# Tuning a helical minibinder against Rpo10

The target is Rpo10, a small subunit of the DNA-directed RNA polymerase of Pyrobaculum arsenaticum. The site is largely helical, mixing aromatic and aliphatic side chains with charged ones.

Target sequence: MIIPVRCFTCGKPLGHLYAVFKQRVLAGEHPGKVLDDLGLVRYCCRRTLMAHVEWIDDVLIYEKR

The starting 91-residue minibinder: PPNPEDDITPESIAEVMKRARAKGPKTPKELFENILEEHNRFVDELVEKHGLKSLKEMDDLTWLVIKRMRPFIKKTMKEFVEEMEAKAANQ

This is the structural model for those sequences.
């Protein structure tokens, strides 16, 4: 199931990047490096992904799919 | 001290959660979106207050705030959903 993540500020769809970002951060890579590699240059997009990777598992348990 | 990390306190995080709840969310999704908005505002205030200019500094600050807020988010989301379920059970 694709997580419907969009940048909260500019609306850019980010959901397709989430799995790669999460896997690389969990593997120990610095979030900033992974964001650079994914081509996210705008801070609004970067902070949206960072927040989702850390928080979303604690939130999804309260949402129906 | 002028270290932005010293501004990330339980008190300041509790204020972020209070602001998110005060917006009157009706669903867990709305509450989460409000938390994201207020978190972004809080970080922006710290970036301006401490003059952070590089993506590295802003990313590092953002990541730290995110990690420190996680237990508060867990508590806030749980409490909100429990309140919603309690109201529904009274119907």
């Amino acid at each position: 199931m694709i997580i419907p993540v969009r940048c909260f500020t500019c609306g850019k769809p980010l959901g397709h990047l989430y799995a790669v970002f999460k896997q690389r951060v969990l593997a120990g890579e610095h979030p900033g490096k992974v964001l650079d590699d994914l081509g996210l240059v705008r801070y609004c997009c970067r902070r949206t992904l960072m927040a989702h990777v850390e928080w979303i598992d604690d939130v999804l348990i309260y949402e129906k799919r | 001290p002028p270290n932005p990390e010293d501004d990330i306190t339980p008190e300041s995080i509790a204020e972020v959660m209070k602001r998110a709840r005060a917006k009157g969310p009706k669903t867990p999704k709305e509450l989460f979106e409000n938390i994201l908005e207020e978190h972004n505002r809080f970080v922006d205030e710290l970036v301006e207050k401490h003059g952070l200019k590089s993506l590295k500094e802003m990313d590092d600050l953002t990541w730290l705030v995110i990690k420190r807020m996680r237990p508060f988010i867990k508590k806030t989301m749980k409490e909100f959903v429990e309140e919603m379920e309690a109201k529904a059970a009274n119907q």

The binder's second and third helices lie across target W55, reaching target Y43, R46 and R47 at one end and V59 and Y62 at the other. All structures and outcomes here are computed predictions, untested by experiment. Substitutions always refer to the binder, and each variant is built on the current lead, initially the starting design.

## 1. I66M/K78I

In helix 3, binder I66 rests against target M50, A51, E54 and W55, while K78 only grazes target Y62. On this prediction, the pair makes binding no different. Methionine adds target R47 and isoleucine settles against target Y62, but the extra contact brings no evident benefit.

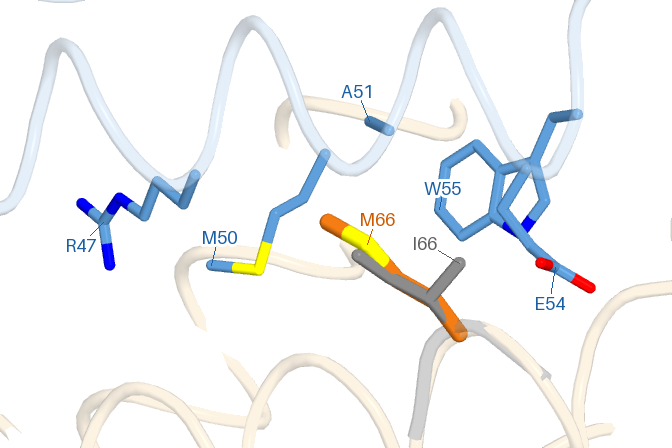
I66M beside target R47, M50, A51, E54 and W55, with the old side chain gray, the new one orange and target residues blue. Here and below, any dashes link polar atoms that lie close in one sampled model; the description keeps to bonds found in a majority of the models.

## 2. R70K/I73V

Binder R70 forms salt bridges with target E54 and D58, and both it and I73 touch target W55. The variant's predicted hold is firmer, and it becomes the current lead. Lysine keeps the D58 bridge and hydrogen-bonds to the E54 backbone. Both new residues still meet W55, now joined by binder I35. The smaller side chains may let the helices settle around the indole, though neither can be credited alone.

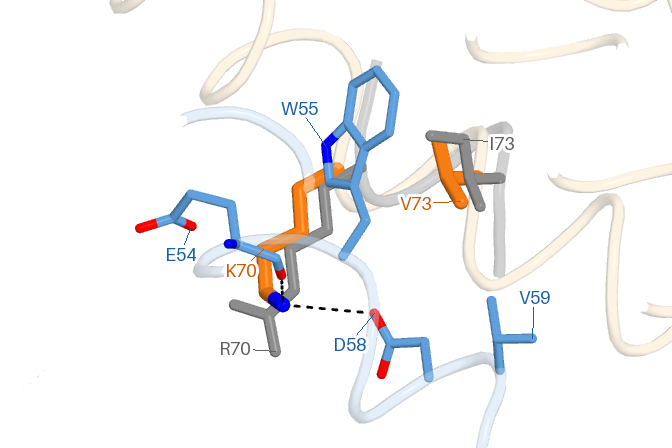
R70K/I73V with target E54, W55, D58 and V59.

## 3. L36T/D59Q

Binder L36, in helix 2, contacts target H52 and W55, while D59, in helix 3, pairs with target R46. With both replaced, the binder is expected to bind more loosely. Threonine hydrogen-bonds to H52 but leaves W55, and glutamine holds R46 by a hydrogen bond alone. These bonds probably do not repay a lost hydrophobic contact and charge pair.

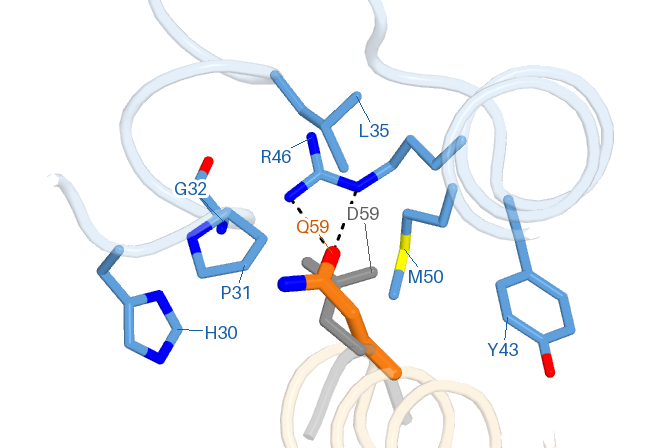
D59Q among target H30, Y43, R46 and M50.

## 4. M58F/I66F

Binder M58 leans on target Y43, and I66 on the stretch from target M50 to W55. Computed binding is equivalent to the current lead's. Both rings keep those partners and F58 adds target R47, but binder T62 loses R47 and its hydrogen bond to Y43, so gains and losses may cancel.

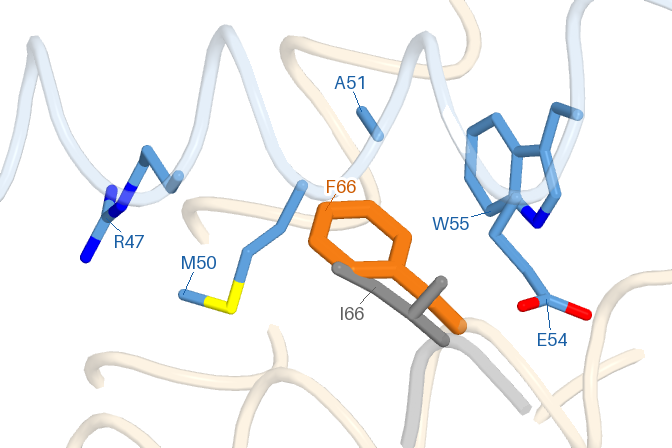
I66F with target R47, M50, A51, E54 and W55.

## 5. F32L/K78E

Binder F32, in helix 2, nestles among target H52, W55, I56 and V59, while K78 sits at the fringe by target Y62. The predicted verdict is no change. Glutamate stays peripheral, and leucine trades that whole patch for target I2. The contacts do not explain why this costs so little.

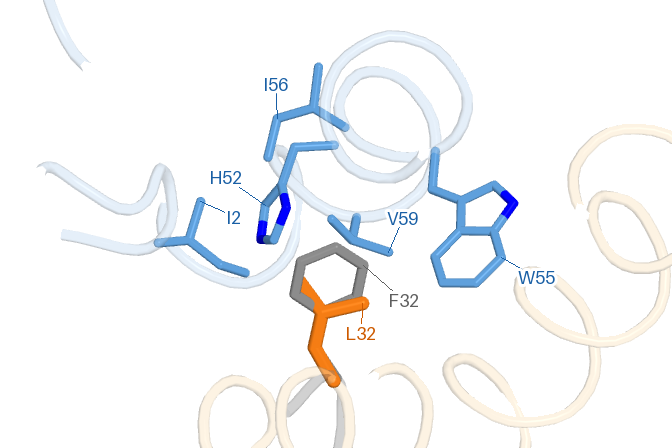
F32L with target I2, H52, W55, I56 and V59.

## 6. F32Y/H39F

Binder F32 and H39, two turns apart, both touch target W55. Following these substitutions, the modelled binder binds more strongly and becomes the current lead. Tyrosine keeps the old ring's contacts and adds a hydrogen bond to target H52, while F39 offers W55 a less polar face. Either could help, and this variant does not separate them.

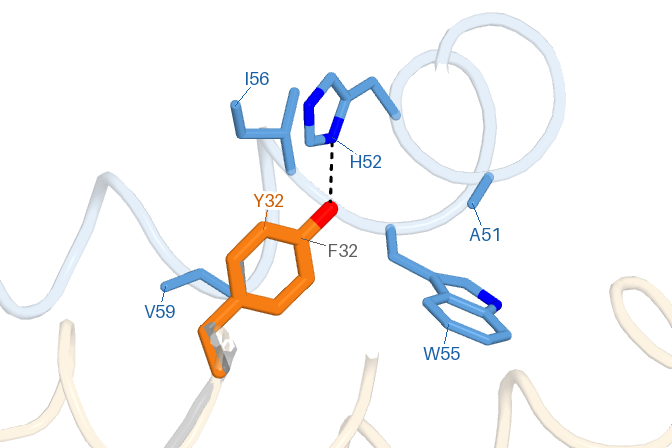
F32Y with target A51, H52, W55, I56 and V59.

## 7. K29N/T62M

Binder K29 makes a backbone hydrogen bond with target E63. Binder T62 hydrogen-bonds to target Y43 and touches R47 and M50. The prediction is weaker binding. Asparagine preserves the backbone bond, whereas methionine keeps its neighbours but loses the bond to Y43. A small hydroxyl-bearing residue may fit better here, although the lost lysine charge could also matter.

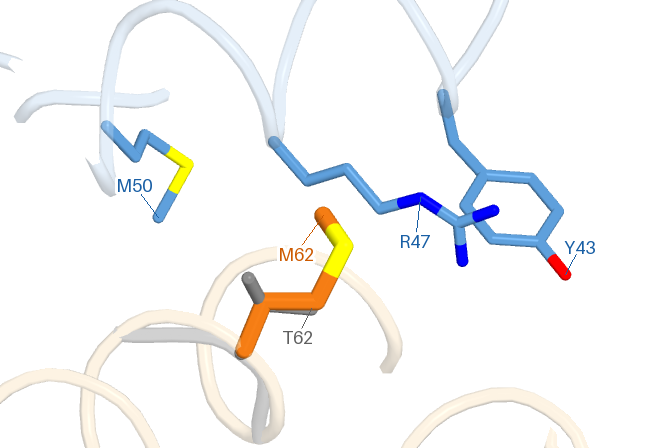
T62M with target Y43, R47 and M50.

## 8. Y32I/T62F/W63Y

Binder Y32 and T62 hydrogen-bond to target H52 and Y43 respectively, and W63 spans target V25, P31, M50, V53 and E54. Against the current lead, the computed hold is far looser. Both hydrogen bonds disappear, I32 leaves target H52, W55 and I56, and Y63 reaches only P31 and M50. Disturbing several anchors together probably explains the size of the loss.

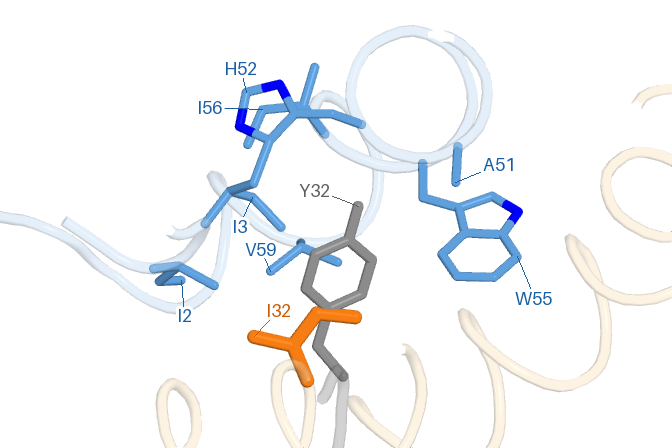
Y32I with target I2, I3, H52, W55, I56 and V59.

## 9. P1S/E15K/P28V

Binder P1, at the terminus, and E15, in helix 1, have no lasting target contact, while P28, in helix 2, touches target Y62. The variant is predicted to bind more tightly, and all three substitutions are carried forward. Valine still meets Y62 and the other two remain off the interface, so the contacts offer no clear explanation. Altered helix geometry or overall charge might contribute.

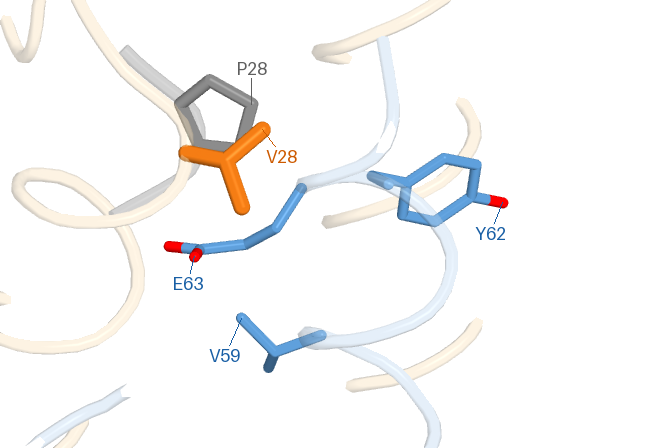
P28V with target V59, Y62 and E63.

## 10. Y32F/K56E/M58K

Binder Y32 hydrogen-bonds to target H52, K56 has no steady partner, and M58 lies against target Y43. Predicted binding is judged equivalent. Phenylalanine keeps the ring contacts without the hydrogen bond, E56 stays free, and K58 still meets Y43, presumably through its aliphatic stem. The tyrosine hydroxyl looks dispensable.

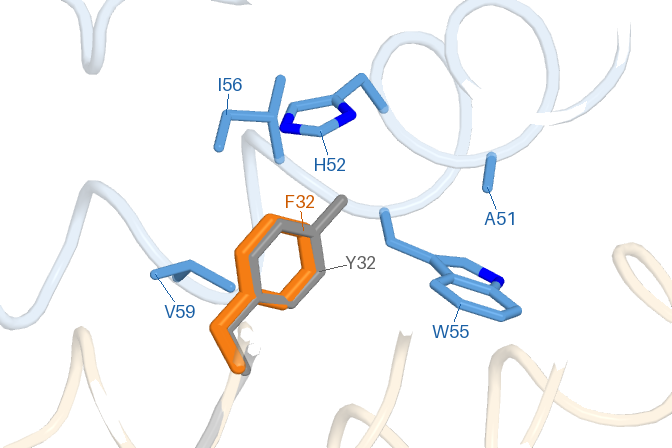
Y32F with target A51, H52, W55, I56 and V59.

## 11. M58K/I66A/K70R

Along helix 3, M58 touches target Y43, I66 covers target M50, A51, E54 and W55, and K70 bridges target E54 and D58. The computed verdict is no change in binding. Lysine retains Y43 and arginine the D58 bridge. Alanine gives up M50 and A51 but keeps the backbone hydrogen bond with W55, and binder F39 now reaches A51, perhaps compensating.

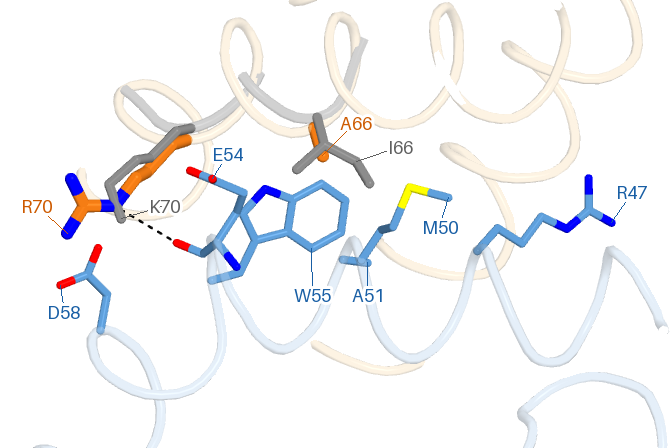
I66A/K70R with target M50, A51, E54, W55 and D58.

## 12. W63V/V81R

Binder W63 covers target V25, P31, M50 and E54, and V81 touches target Y62. After the substitutions, the binder is expected to bind more weakly. Arginine keeps Y62 and adds a hydrogen bond to the backbone of target R65, but V63 scarcely reaches P31 and M50. Losing the broad indole surface is the likelier cause.

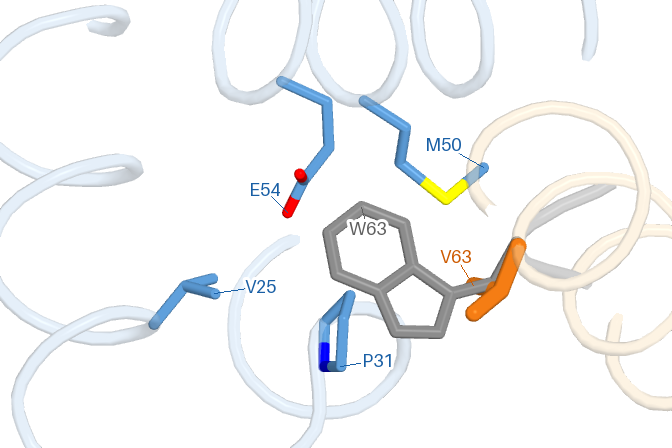
W63V with target V25, P31, M50 and E54.

## 13. Y32F/I66A

This pair removes the binder's hydroxyl at target H52 and shortens the side chain over target M50 and A51. On this prediction, binding is no different. F32 holds the same patch and adds target I2, while binder L36 picks up H52 and F39 picks up A51. These neighbours may make up for what is trimmed away.

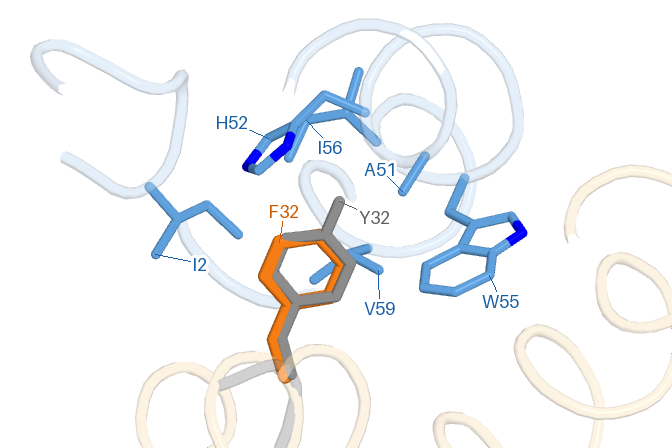
Y32F with target I2, H52, W55, I56 and V59.

## 14. R21K/Y32F/I66A

The same pair is joined by a substitution at binder R21, in helix 1, which has no stable target contact. The modelled hold is neither firmer nor looser than the current lead's. K21 remains off the interface, and F32 and A66 both still meet target W55, which may be why the changes are tolerated.

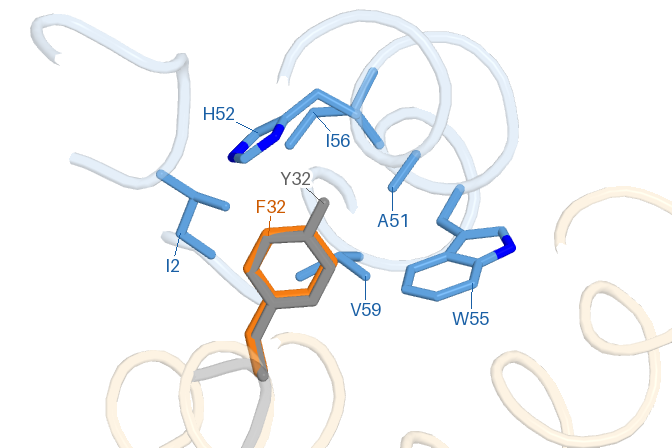
Y32F amid target I2, A51, H52, W55, I56 and V59.

## 15. V28P/Y32L

Binder V28 contacts target Y62, and Y32 sits among target H52, W55, I56 and V59. With both replaced, predicted binding is looser. Proline retains Y62, but leucine keeps only W55 and V59. The missing ring may matter, yet leucine is tolerated in variant 5, so the return to proline may contribute too.

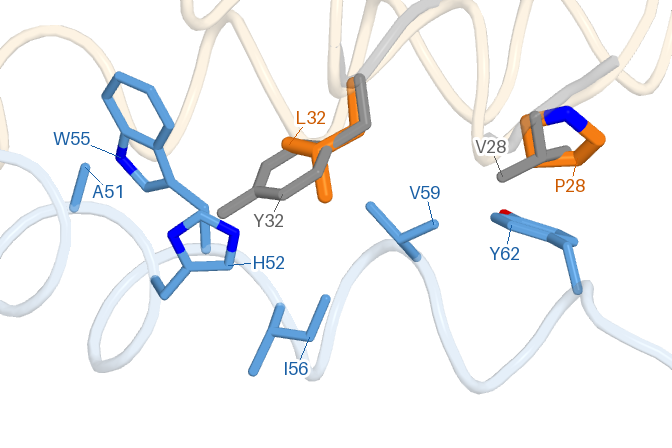
V28P/Y32L with target H52, W55, I56, V59 and Y62.

## 16. Y32L/I66A/M77F

Binder Y32 and I66 both border target W55, while M77, in helix 3, lies on target V59 and Y62. Computed binding is judged worse. F77 keeps both partners, A66 again loses target M50 and A51, and L32 touches only V59. Since Y32F/I66A is tolerated, the cost probably comes from the leucine, the bulkier F77, or both.

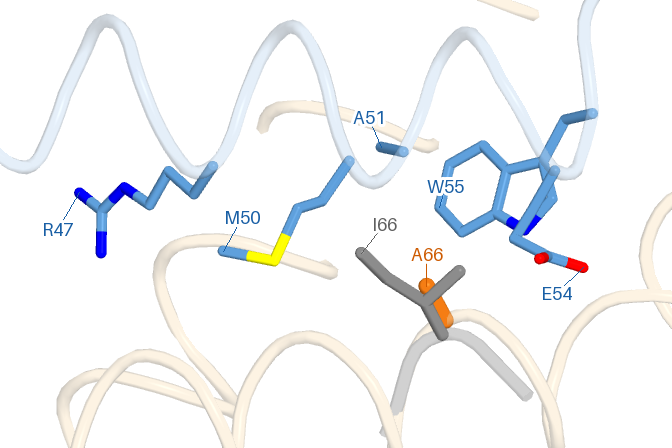
I66A with target R47, M50, A51, E54 and W55.

## The resulting design

The best design is variant 9, carrying P1S/E15K/P28V/F32Y/H39F/R70K/I73V, and it is predicted to bind far better than the start.

Its sequence: SPNPEDDITPESIAKVMKRARAKGPKTVKELYENILEEFNRFVDELVEKHGLKSLKEMDDLTWLVIKRMKPFVKKTMKEFVEEMEAKAANQ

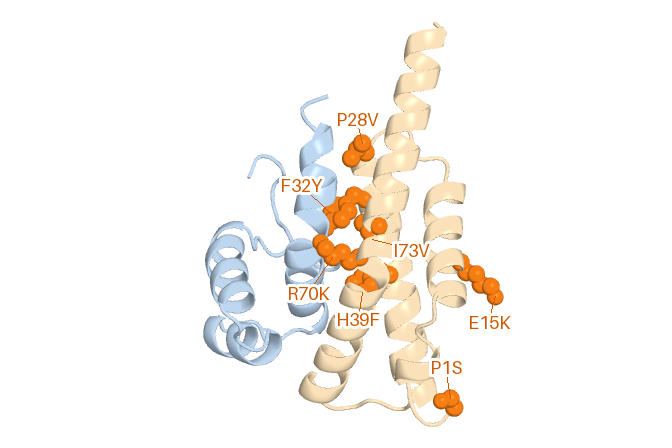
The final complex, with the target pale blue, the binder pale orange and side chains that differ from the start as orange spheres.

## What this target wants

The predictions favor a hydrophobic collar around target W55, built from binder Y32, I35, L36, F39, I66, M69 and V73. An aromatic ring is the safest choice at binder position 32, with the hydroxyl apparently optional. Binder positions 58 and 66 accept varied side chains, and extra bulk there shows no benefit.

On the flanks, they favor tryptophan at binder position 63, over target V25, P31 and M50, and nonpolar residues at 28, 77 and 81, against target Y62. The best design also matches charges, pairing binder D44 and D59 with target R47 and R46, and binder K70 with target E54 and D58, while binder T62 hydrogen-bonds to target Y43.

The changes to avoid in the binder are shrinking W63, putting a large hydrophobe at 62, and making 36 polar while neutralizing D59. Each appears only alongside other substitutions, so its individual cost remains an inference.